The starting design was an 86-residue helical minibinder that sat with its first and third helices against a MaoC-like domain-containing protein from Alteromonadaceae. All structures and binding changes here were computed, and none was measured at the bench.

Target sequence: MLGLYLQAAMKKAKPFSLADAQSLQRAPVLWENLLPNNKRYQKYCELVGWTQSDTLHPLYWQARSLPLQLKLITGAHSPFAMLGLIHLSNRVTDYTECRPDIPCELIVRFGQIFQHRRGYAFEVVVTASQRGIPVYSAVGTYLARMPHSATGLADWLDDETAIPEEGSELTPLSASGALIRRYARISGDYNPIHLSQLTAKLFGFKRAIAHGMWTAACVISDLQQSQRLAGQKIDVLFKRPLFLPGKANAVVEQTAGNEYTFAVMADGRANEKSVYLIGRLTD

Starting binder sequence: GDDERLLRILRRVLRDIQRLGGAPHGEVDERAAPAERSLREARRLVRRMGDPELDILLAMLHAEYRGVKEYVARSRVRAAEEAARQ

Co-folded model of the target and the binder:
Amino acid sequence: MLGLYLQAAMKKAKPFSLADAQSLQRAPVLWENLLPNNKRYQKYCELVGWTQSDTLHPLYWQARSLPLQLKLITGAHSPFAMLGLIHLSNRVTDYTECRPDIPCELIVRFGQIFQHRRGYAFEVVVTASQRGIPVYSAVGTYLARMPHSATGLADWLDDETAIPEEGSELTPLSASGALIRRYARISGDYNPIHLSQLTAKLFGFKRAIAHGMWTAACVISDLQQSQRLAGQKIDVLFKRPLFLPGKANAVVEQTAGNEYTFAVMADGRANEKSVYLIGRLTD
Amino acid sequence: GDDERLLRILRRVLRDIQRLGGAPHGEVDERAAPAERSLREARRLVRRMGDPELDILLAMLHAEYRGVKEYVARSRVRAAEEAARQ
């Protein structure tokens, strides 16, 4: 895990060009076969509060695929710098439960690339399947902060998903530096913004911050504490950093039918300045 | 103190690697030398401080340096090969 992160390369190349975008599109798909349930998974469950040991957490494949995603991003076809990447959003489809005793095939590839006001946003697409049957897919969007240049790429449009106005509070979240460093070890996400105050300052943060996907996974664990949903879509937008050590409240509102909107915030009353992430859960 | 000095050195490492990533033809080795020097300076201070998170960061910066150097070198070779095929 750490060794794969140590192979990551930071590429603050010359102004991003159409040739860079074309090179990215030629990047080979990467794949790996992985057993779903092992000691690494058990530690993930402890860190995110998933108590259903006989079912796979619906967001687990995002964490498990990160080493393969990093290998893709650091590959010869990618112009993007790895250190200090910002996770903007993650859109997950959880098709069906996977068998824990059968390897899943993970596949990662680049998706669309956008211009962003702070640089470039790019998609990484992850799929997992067992014996050819999809169990998981996701589109993660990351911001590479770098100087702008004209490239003709589509603009990244900020999502304006509404913050829940009326909803129930879930179990409060508590994030310590030690807990988040353990999550980094299990997930393989050693982005320096998560590790310590000093390493975070190097990338412009006053203190270390929690992983957004850890926060999202905790909300999903609490929402499904009695029963994992069969088939679901989970969309998450990352807003403000949750600085460590820190506490936060999760609020969930059931919208039309079997749909939920949720938010993680500093206080029980939502406003943009207090919101760390916003998400939707649909079946 | 050591924290402030280290931040200054690490920012220089990142700048030197970034400048290497933007190297024009024929300047790759020239821009690699400052990055190597700043990495050695960072290593000496990090070793003295004994902080595991800083050890991880330093290792990542070394890997970043190697990857950027390789990427810049490969991009020039690929551009030349593509031009020859035209």
């Amino acid at each position: 895990m750490l060794g794969l992160y140590l192979q990551a390369a930071m590429k603050k190349a010359k102004p991003f060009s159409l040739a860079d975008a074309q090179s990215l599109q030629r990047a080979p798909v990467l794949w790996e076969n992985l057993l779903p349930n092992n000691k690494r998974y058990q530690k993930y469950c402890e860190l995110v509060g998933w108590t259903q040991s006989d079912t796979l957490h619906p967001l687990y494949w995002q964490a498990r695929s990160l080493p393969l995603q990093l290998k893709l991003i650091t590959g010869a076809h990618s112009p993007f710098a790895m250190l200090g990447l910002i996770h903007l959003s993650n859109r997950v489809t959880d098709y069906t439960e996977c068998r824990p005793d059968i390897p899943c095939e993970l596949i990662v590839r680049f998706g669309q690339i956008f211009q962003h006001r702070r640089g470039y946003a790019f998609e990484v697409v992850v799929t997992a399947s067992q014996r050819g049957i999809p169990v998981y897919s996701a589109v993660g969007t990351y911001l590479a902060r770098m100087p702008h240049s004209a490239t003709g790429l589509a603009d990244w449009l900020d999502d304006e998903t509404a913050i829940p106005e009326e909803g129930s509070e879930l179990t409060p979240l508590s994030a310590s530096g030690a807990l988040i460093r353990r999550y980094a070890r299990i997930s393989g996400d050693y982005n320096p913004i998560h590790l310590s105050q000093l390493t975070a300052k190097l990338f412009g943060f006053k203190r270390a911050i929690a992983h957004g996907m850890w926060t999202a996974a905790c909300v999903i664990s609490d929402l499904q504490q009695s029963q994992r949903l069969a088939g679901q879509k989970i969309d998450v937008l990352f807003k403000r950093p949750l600085f460590l050590p820190g506490k936060a409240n999760a609020v969930v509102e059931q919208t039309a039918g079997n749909e939920y909107t949720f938010a993680v915030m500093a206080d029980g009353r939502a406003n943009e300045k207090s919101v760390y992430l916003i998400g939707r859960l649909t079946d | 103190g050591d924290d402030e000095r280290l931040l200054r050195i690490l920012r220089r490492v990142l700048r030197d690697i970034q400048r290497l990533g933007g190297a024009p033809h024929g300047e790759v080795d020239e821009r690699a030398a400052p990055a190597e020097r700043s990495l050695r300076e960072a290593r000496r201070l990090v070793r003295r401080m004994g902080d595991p998170e800083l050890d991880i960061l330093l290792a990542m910066l070394h890997a970043e340096y190697r990857g950027v150097k390789e990427y810049v070198a490969r991009s020039r070779v690929r551009a030349a090969e593509e031009a020859a095929r035209q």

On binder helix 1, L7, L10 and L14 gathered around target L202, with L7 also reaching L198 and K201. Early in helix 3, binder E53 formed a salt bridge with target R181, while binder L54, I56, L57 and M60 covered a largely nonpolar target surface of Y190, P192, L195, L198, T199 and L202. Farther along, binder E64, V68, Y71 and R74 met the target's loops.

The first mutant was E64M, replacing a helix 3 glutamate that rested against target L83. The swap seemed to leave predicted affinity far lower. The binder could no longer be placed reliably, so there were no new contacts to read. Methionine has a similar reach but no carboxylate, which suggested that the polar end mattered. The starting design was retained.

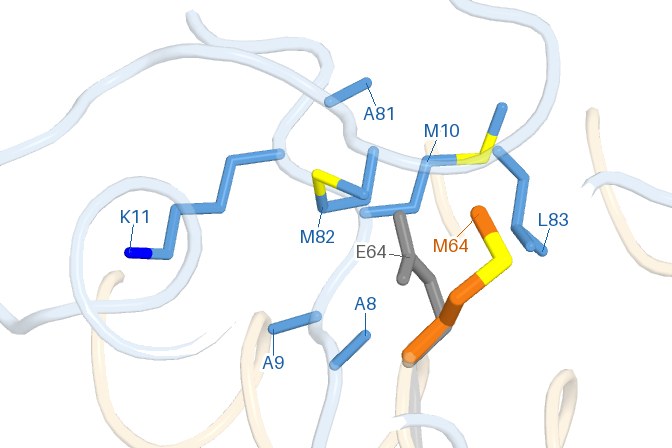
E64M laid onto the earlier pose, with the old side chain in gray, the new one in orange, and target residues including K11, A81, M82 and L83 in blue. In every panel, a dashed line is a polar contact in that particular model; the discussion ignores those that don't recur across predictions.

A63I enlarged a helix 3 alanine that had no consistent contact with the target. It appeared to enhance modelled affinity, and this mutant became the best design so far. I63 reached target T74 and M82. Elsewhere, binder E70 met target A76, and binder Y71 gained contact with target H77 and a hydrogen bond to D20, while binder L7 let go of target K201. The branched side chain probably filled space that alanine left open, settling the helix against the loops.

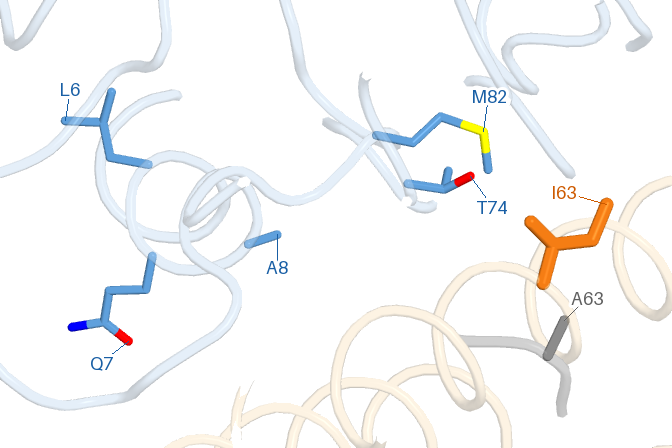
A63I with target L6, Q7, A8, T74 and M82.

E64F put an aromatic ring in place of the glutamate, which now touched target A81, M82 and L83 and hydrogen-bonded to the backbone of M82 and L83. Following this swap, the binder was predicted to bind much more weakly, and it was set aside. No dependable binding arrangement emerged. Phenylalanine cannot take over those hydrogen bonds, and their loss may have unseated the helix.

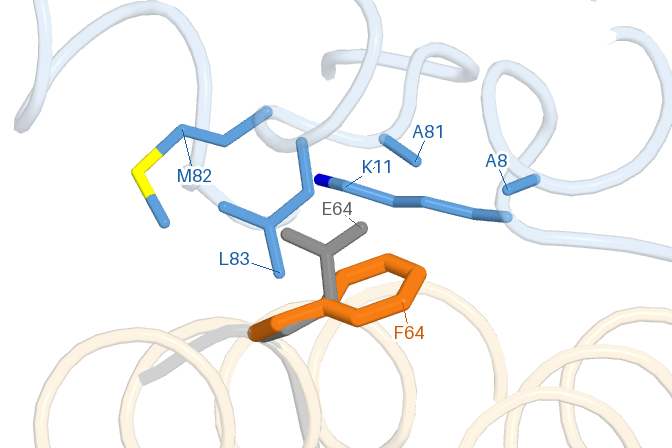
E64F superposed on the earlier pose, near target K11, A81, M82 and L83.

L7F changed a helix 1 leucine lying against target L198 and L202. The mutant was expected to bind on par with the best design so far and was not kept. F7 held on to target L202 and traded L198 for K201. Binder L6 picked up target L198, while binder E70 lost target A76. The patch apparently accommodated either hydrophobic side chain by redistributing its contacts.

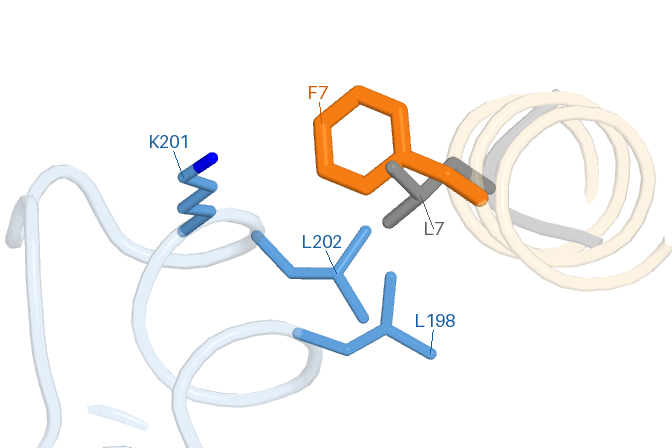
L7F beside target L198, K201 and L202.

I63V took one carbon from the helix 3 isoleucine that touched target T74 and M82. Swapping in valine left an about equally good binder in the predictions, and isoleucine stayed. V63 still met target T74 but fell short of M82. A branched nonpolar side chain seemed sufficient here, even without the M82 contact.

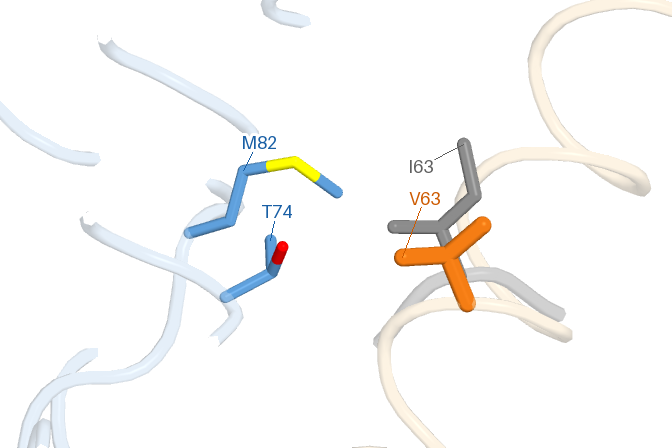
I63V with target T74 and M82.

E64L substituted leucine for the glutamate bonded to the target backbone at M82 and L83. Introducing it brought a steep decline in computed binding, and the swap was dropped. The binder's position became uncertain. Leucine is smaller than phenylalanine, so missing polar chemistry looked a better explanation for this position than the bulk of a ring.

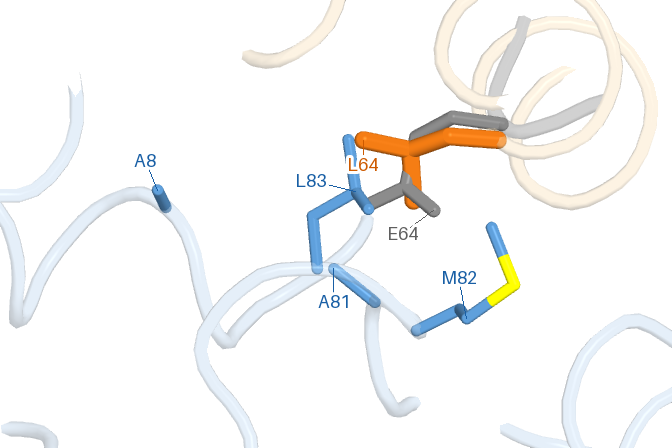
E64L overlaid on the earlier pose, with target A8, A81, M82 and L83.

Y71R replaced a helix 3 tyrosine that lay against target K11, H77, S78 and P79 and hydrogen-bonded to D20. It seemed that the swap left predicted affinity about where it was, and it was not adopted. R71 touched target A76 and P79 and bonded to the backbone of S78, while binder V68 lost target K11. Both side chains combine a broad packing surface with a hydrogen-bond donor, which may have let one set of loop contacts stand in for another.

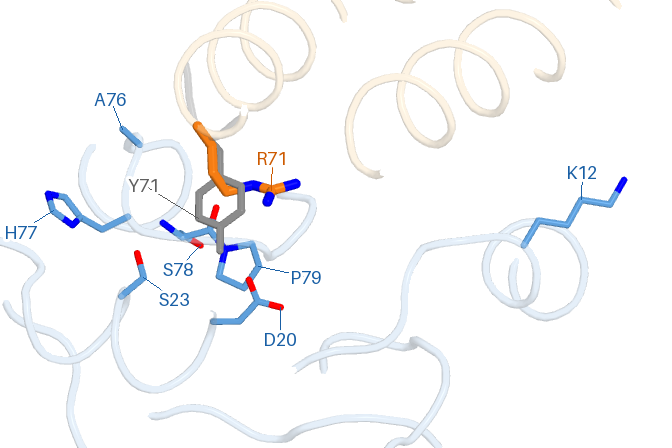
Y71R among target D20, A76, H77, S78 and P79.

R74Y exchanged an arginine late in helix 3 that touched target A76. The swap appeared to enhance computed affinity greatly, and it joined A63I in the best design so far. Y74 kept target A76 and added both packing and a hydrogen bond with H77. On helix 1, binder Q18 gained hydrogen bonds to the target backbone at Q7 and M10, and binder L7 regained target K201. Binder I63 lost target T74, and binder Y71 lost target H77. The flat ring and its hydroxyl plausibly suited this loop better than a flexible, charged chain, though the adjustments along helix 1 may also have contributed.

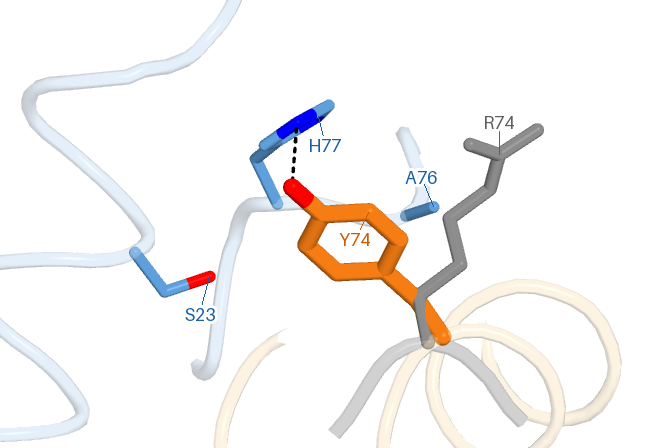
R74Y with target S23, A76 and H77.

E70P put proline at a helix 3 glutamate that leaned on target A76. After this swap, the binder was modelled as binding far more weakly, so glutamate remained. There was no trustworthy complex to inspect. Proline lacks the amide hydrogen that helical bonding requires, and it probably distorted the stretch carrying binder Y71 and Y74.

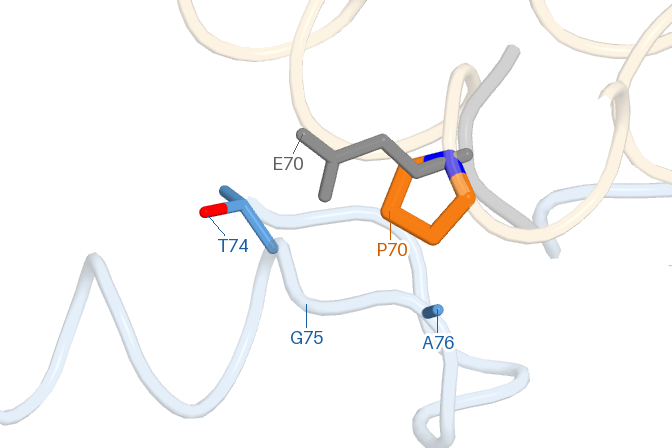
E70P laid onto the earlier pose, beside target T74, G75 and A76.

D3M changed an aspartate at the start of helix 1 that touched target L198. This mutant was expected to show much weaker binding than the best design so far and was discarded. M3 still touched target L198, but binder L7 lost target K201 and binder L14 lost target L202. Aspartate often stabilizes the first turn of a helix, so its removal may have disturbed how helix 1 sat.

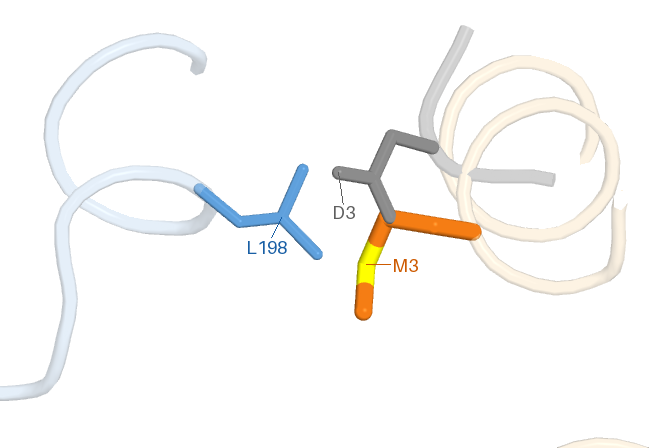
D3M next to target L198.

E64F was tried again, now alongside Y74, at a glutamate that still held the target loop from A81 to L83. Swapping in phenylalanine left a far weaker predicted binder, which was not pursued. Once more it had no well-defined placement. The contacts gained with R74Y evidently could not make up for losing the glutamate.

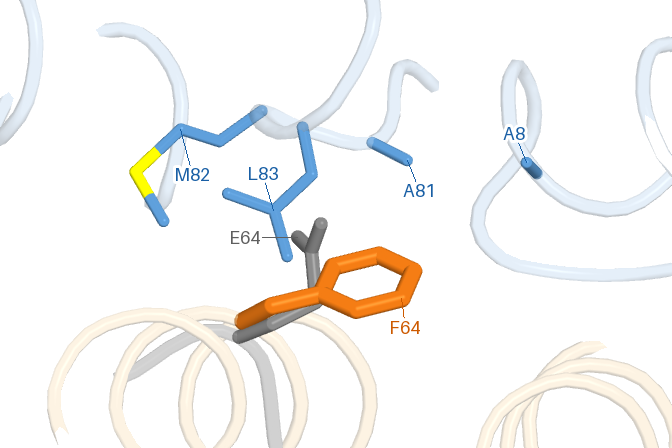
E64F superposed on the earlier pose, with target A8, A81, M82 and L83.

I17E placed a charge at a helix 1 isoleucine that only grazed target K11. What came of introducing it was a large decline in modelled binding, and isoleucine was kept. The binder could not be positioned with any certainty, and so faint an original contact did not explain why. I17 may have supported the binder's own nonpolar packing, where a carboxylate would be costly.

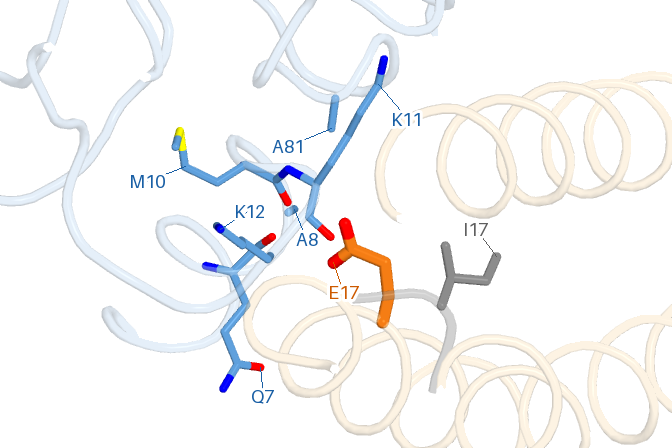
I17E overlaid on the earlier pose, near target Q7, M10, K11 and K12.

L10G removed the side chain of a helix 1 leucine resting on target L202. The swap seemed to leave predicted affinity higher, and it was carried forward with A63I and R74Y. G10 hardly reached target L202, while binder L6 gained target L198. Binder L61 lost target L83, and binder E81 lost a salt bridge to target R26. These contacts did not account for the gain, particularly as glycine usually destabilizes helices. Removing bulk perhaps let helix 1 sit more comfortably.

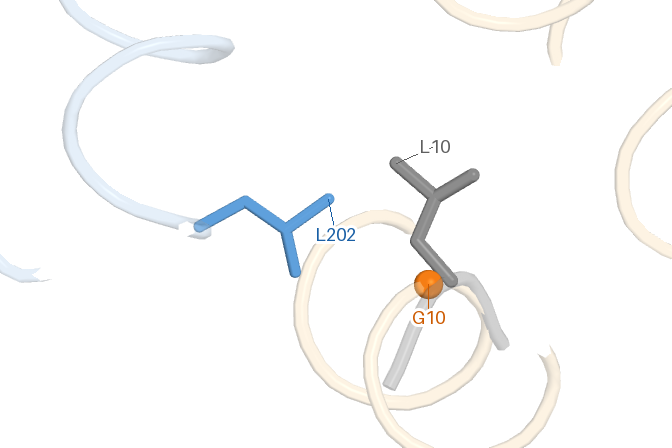
L10G beside target L202.

R15T shortened a helix 1 arginine that had no lasting contact with the target. It appeared to leave computed affinity essentially intact and was not retained. T15 made no regular contact either, although binder Y71 lost a hydrogen bond to target K12. Position 15 probably contributed little to the interface.

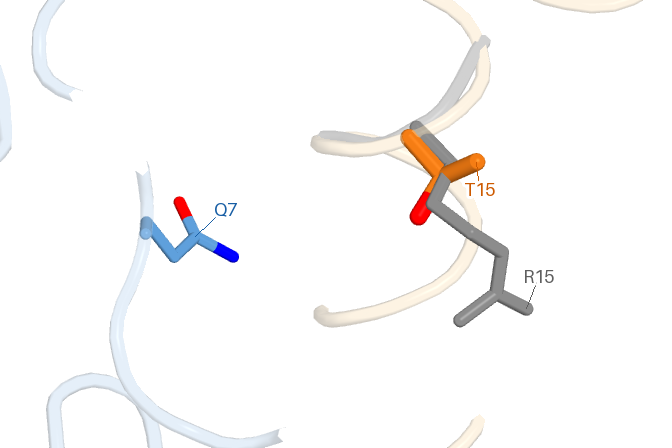
R15T with target Q7.

E64M was revisited with all three retained swaps in place, the glutamate still bonding to the backbone of target M82 and L83. Following the swap, the binder was predicted to bind far more weakly, and E64 stayed. No convincing placement was found. Methionine, leucine and phenylalanine had all fared alike, consistent with a loop backbone that needed a hydrogen-bond partner.

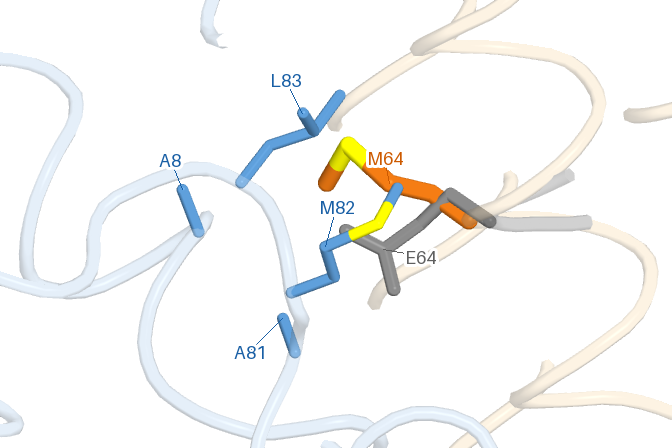
E64M laid onto the earlier pose, among target A8, A81, M82 and L83.

L54F enlarged a leucine early in helix 3 that sat against target L198. The mutant was expected to bind much more weakly than the best design so far and was rejected. F54 still met target L198, but the distant binder Q18 lost its hydrogen bond to the target M10 backbone and its contacts with K12 and A13. The ring may have acted as a wedge, tilting the binder away from that loop.

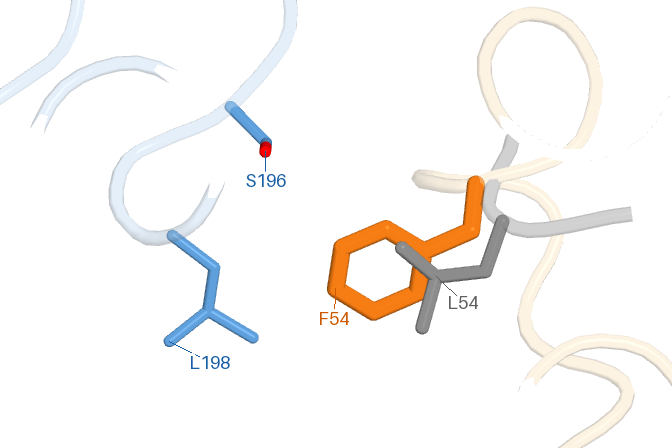
L54F near target S196 and L198, with the old binder laid onto the new pose.

M60L replaced a helix 3 methionine nestled against target M82, L83 and Y190. Swapping in leucine left a binder predicted to be about equally good, so methionine remained. L60 kept those contacts and added target P192. This site seemed to accept either medium-sized hydrophobic side chain.

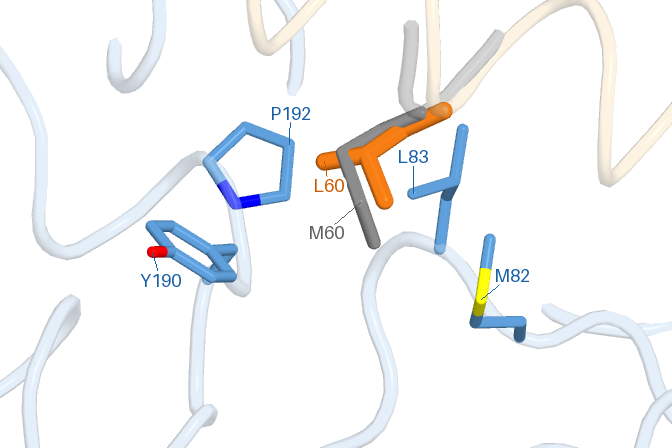
M60L with target M82, L83, Y190 and P192.

The best design overall combined L10G, A63I and R74Y. Its interface was modelled with confidence, and its predicted binding was far better than that of the starting design.

Final binder sequence: GDDERLLRIGRRVLRDIQRLGGAPHGEVDERAAPAERSLREARRLVRRMGDPELDILLAMLHIEYRGVKEYVAYSRVRAAEEAARQ

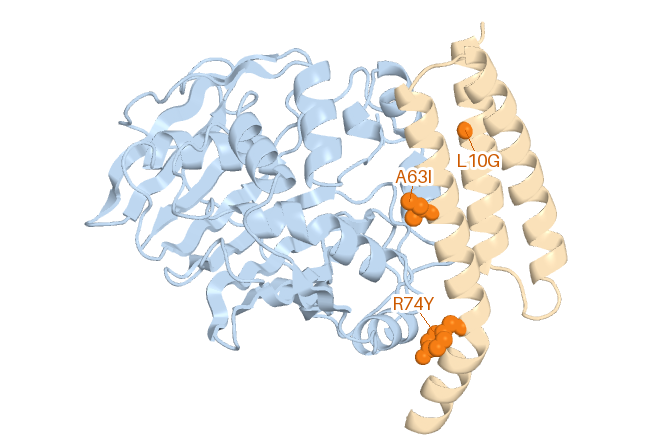
The whole final complex, with the target in pale blue, the binder in pale orange, and the changes from the start (L10G, A63I and R74Y) as orange spheres.

The predictions favored a binder that covered the target's nonpolar surface from Y190 to F203 with hydrophobic side chains, here binder L7, L14, L54, I56, L57 and M60, while binder E53 paired with target R181 at the edge. At the target's loops, they favored glutamate at binder position 64 to bond with the backbone of M82 and L83, a branched nonpolar residue at binder 63, and tyrosine at binder 74 against target A76 and H77. Binder Q18 added a hydrogen bond to the target M10 backbone, and glycine was preferred to leucine at binder 10 for reasons that stayed unclear.

On the binder, phenylalanine at 7, threonine at 15, leucine at 60, valine at 63 and arginine at 71 were each tolerated without benefit. The predictions argued against proline at 70, an acidic residue at 17, methionine at 3, a bulky ring at 54 and, most consistently, a hydrophobic replacement for E64.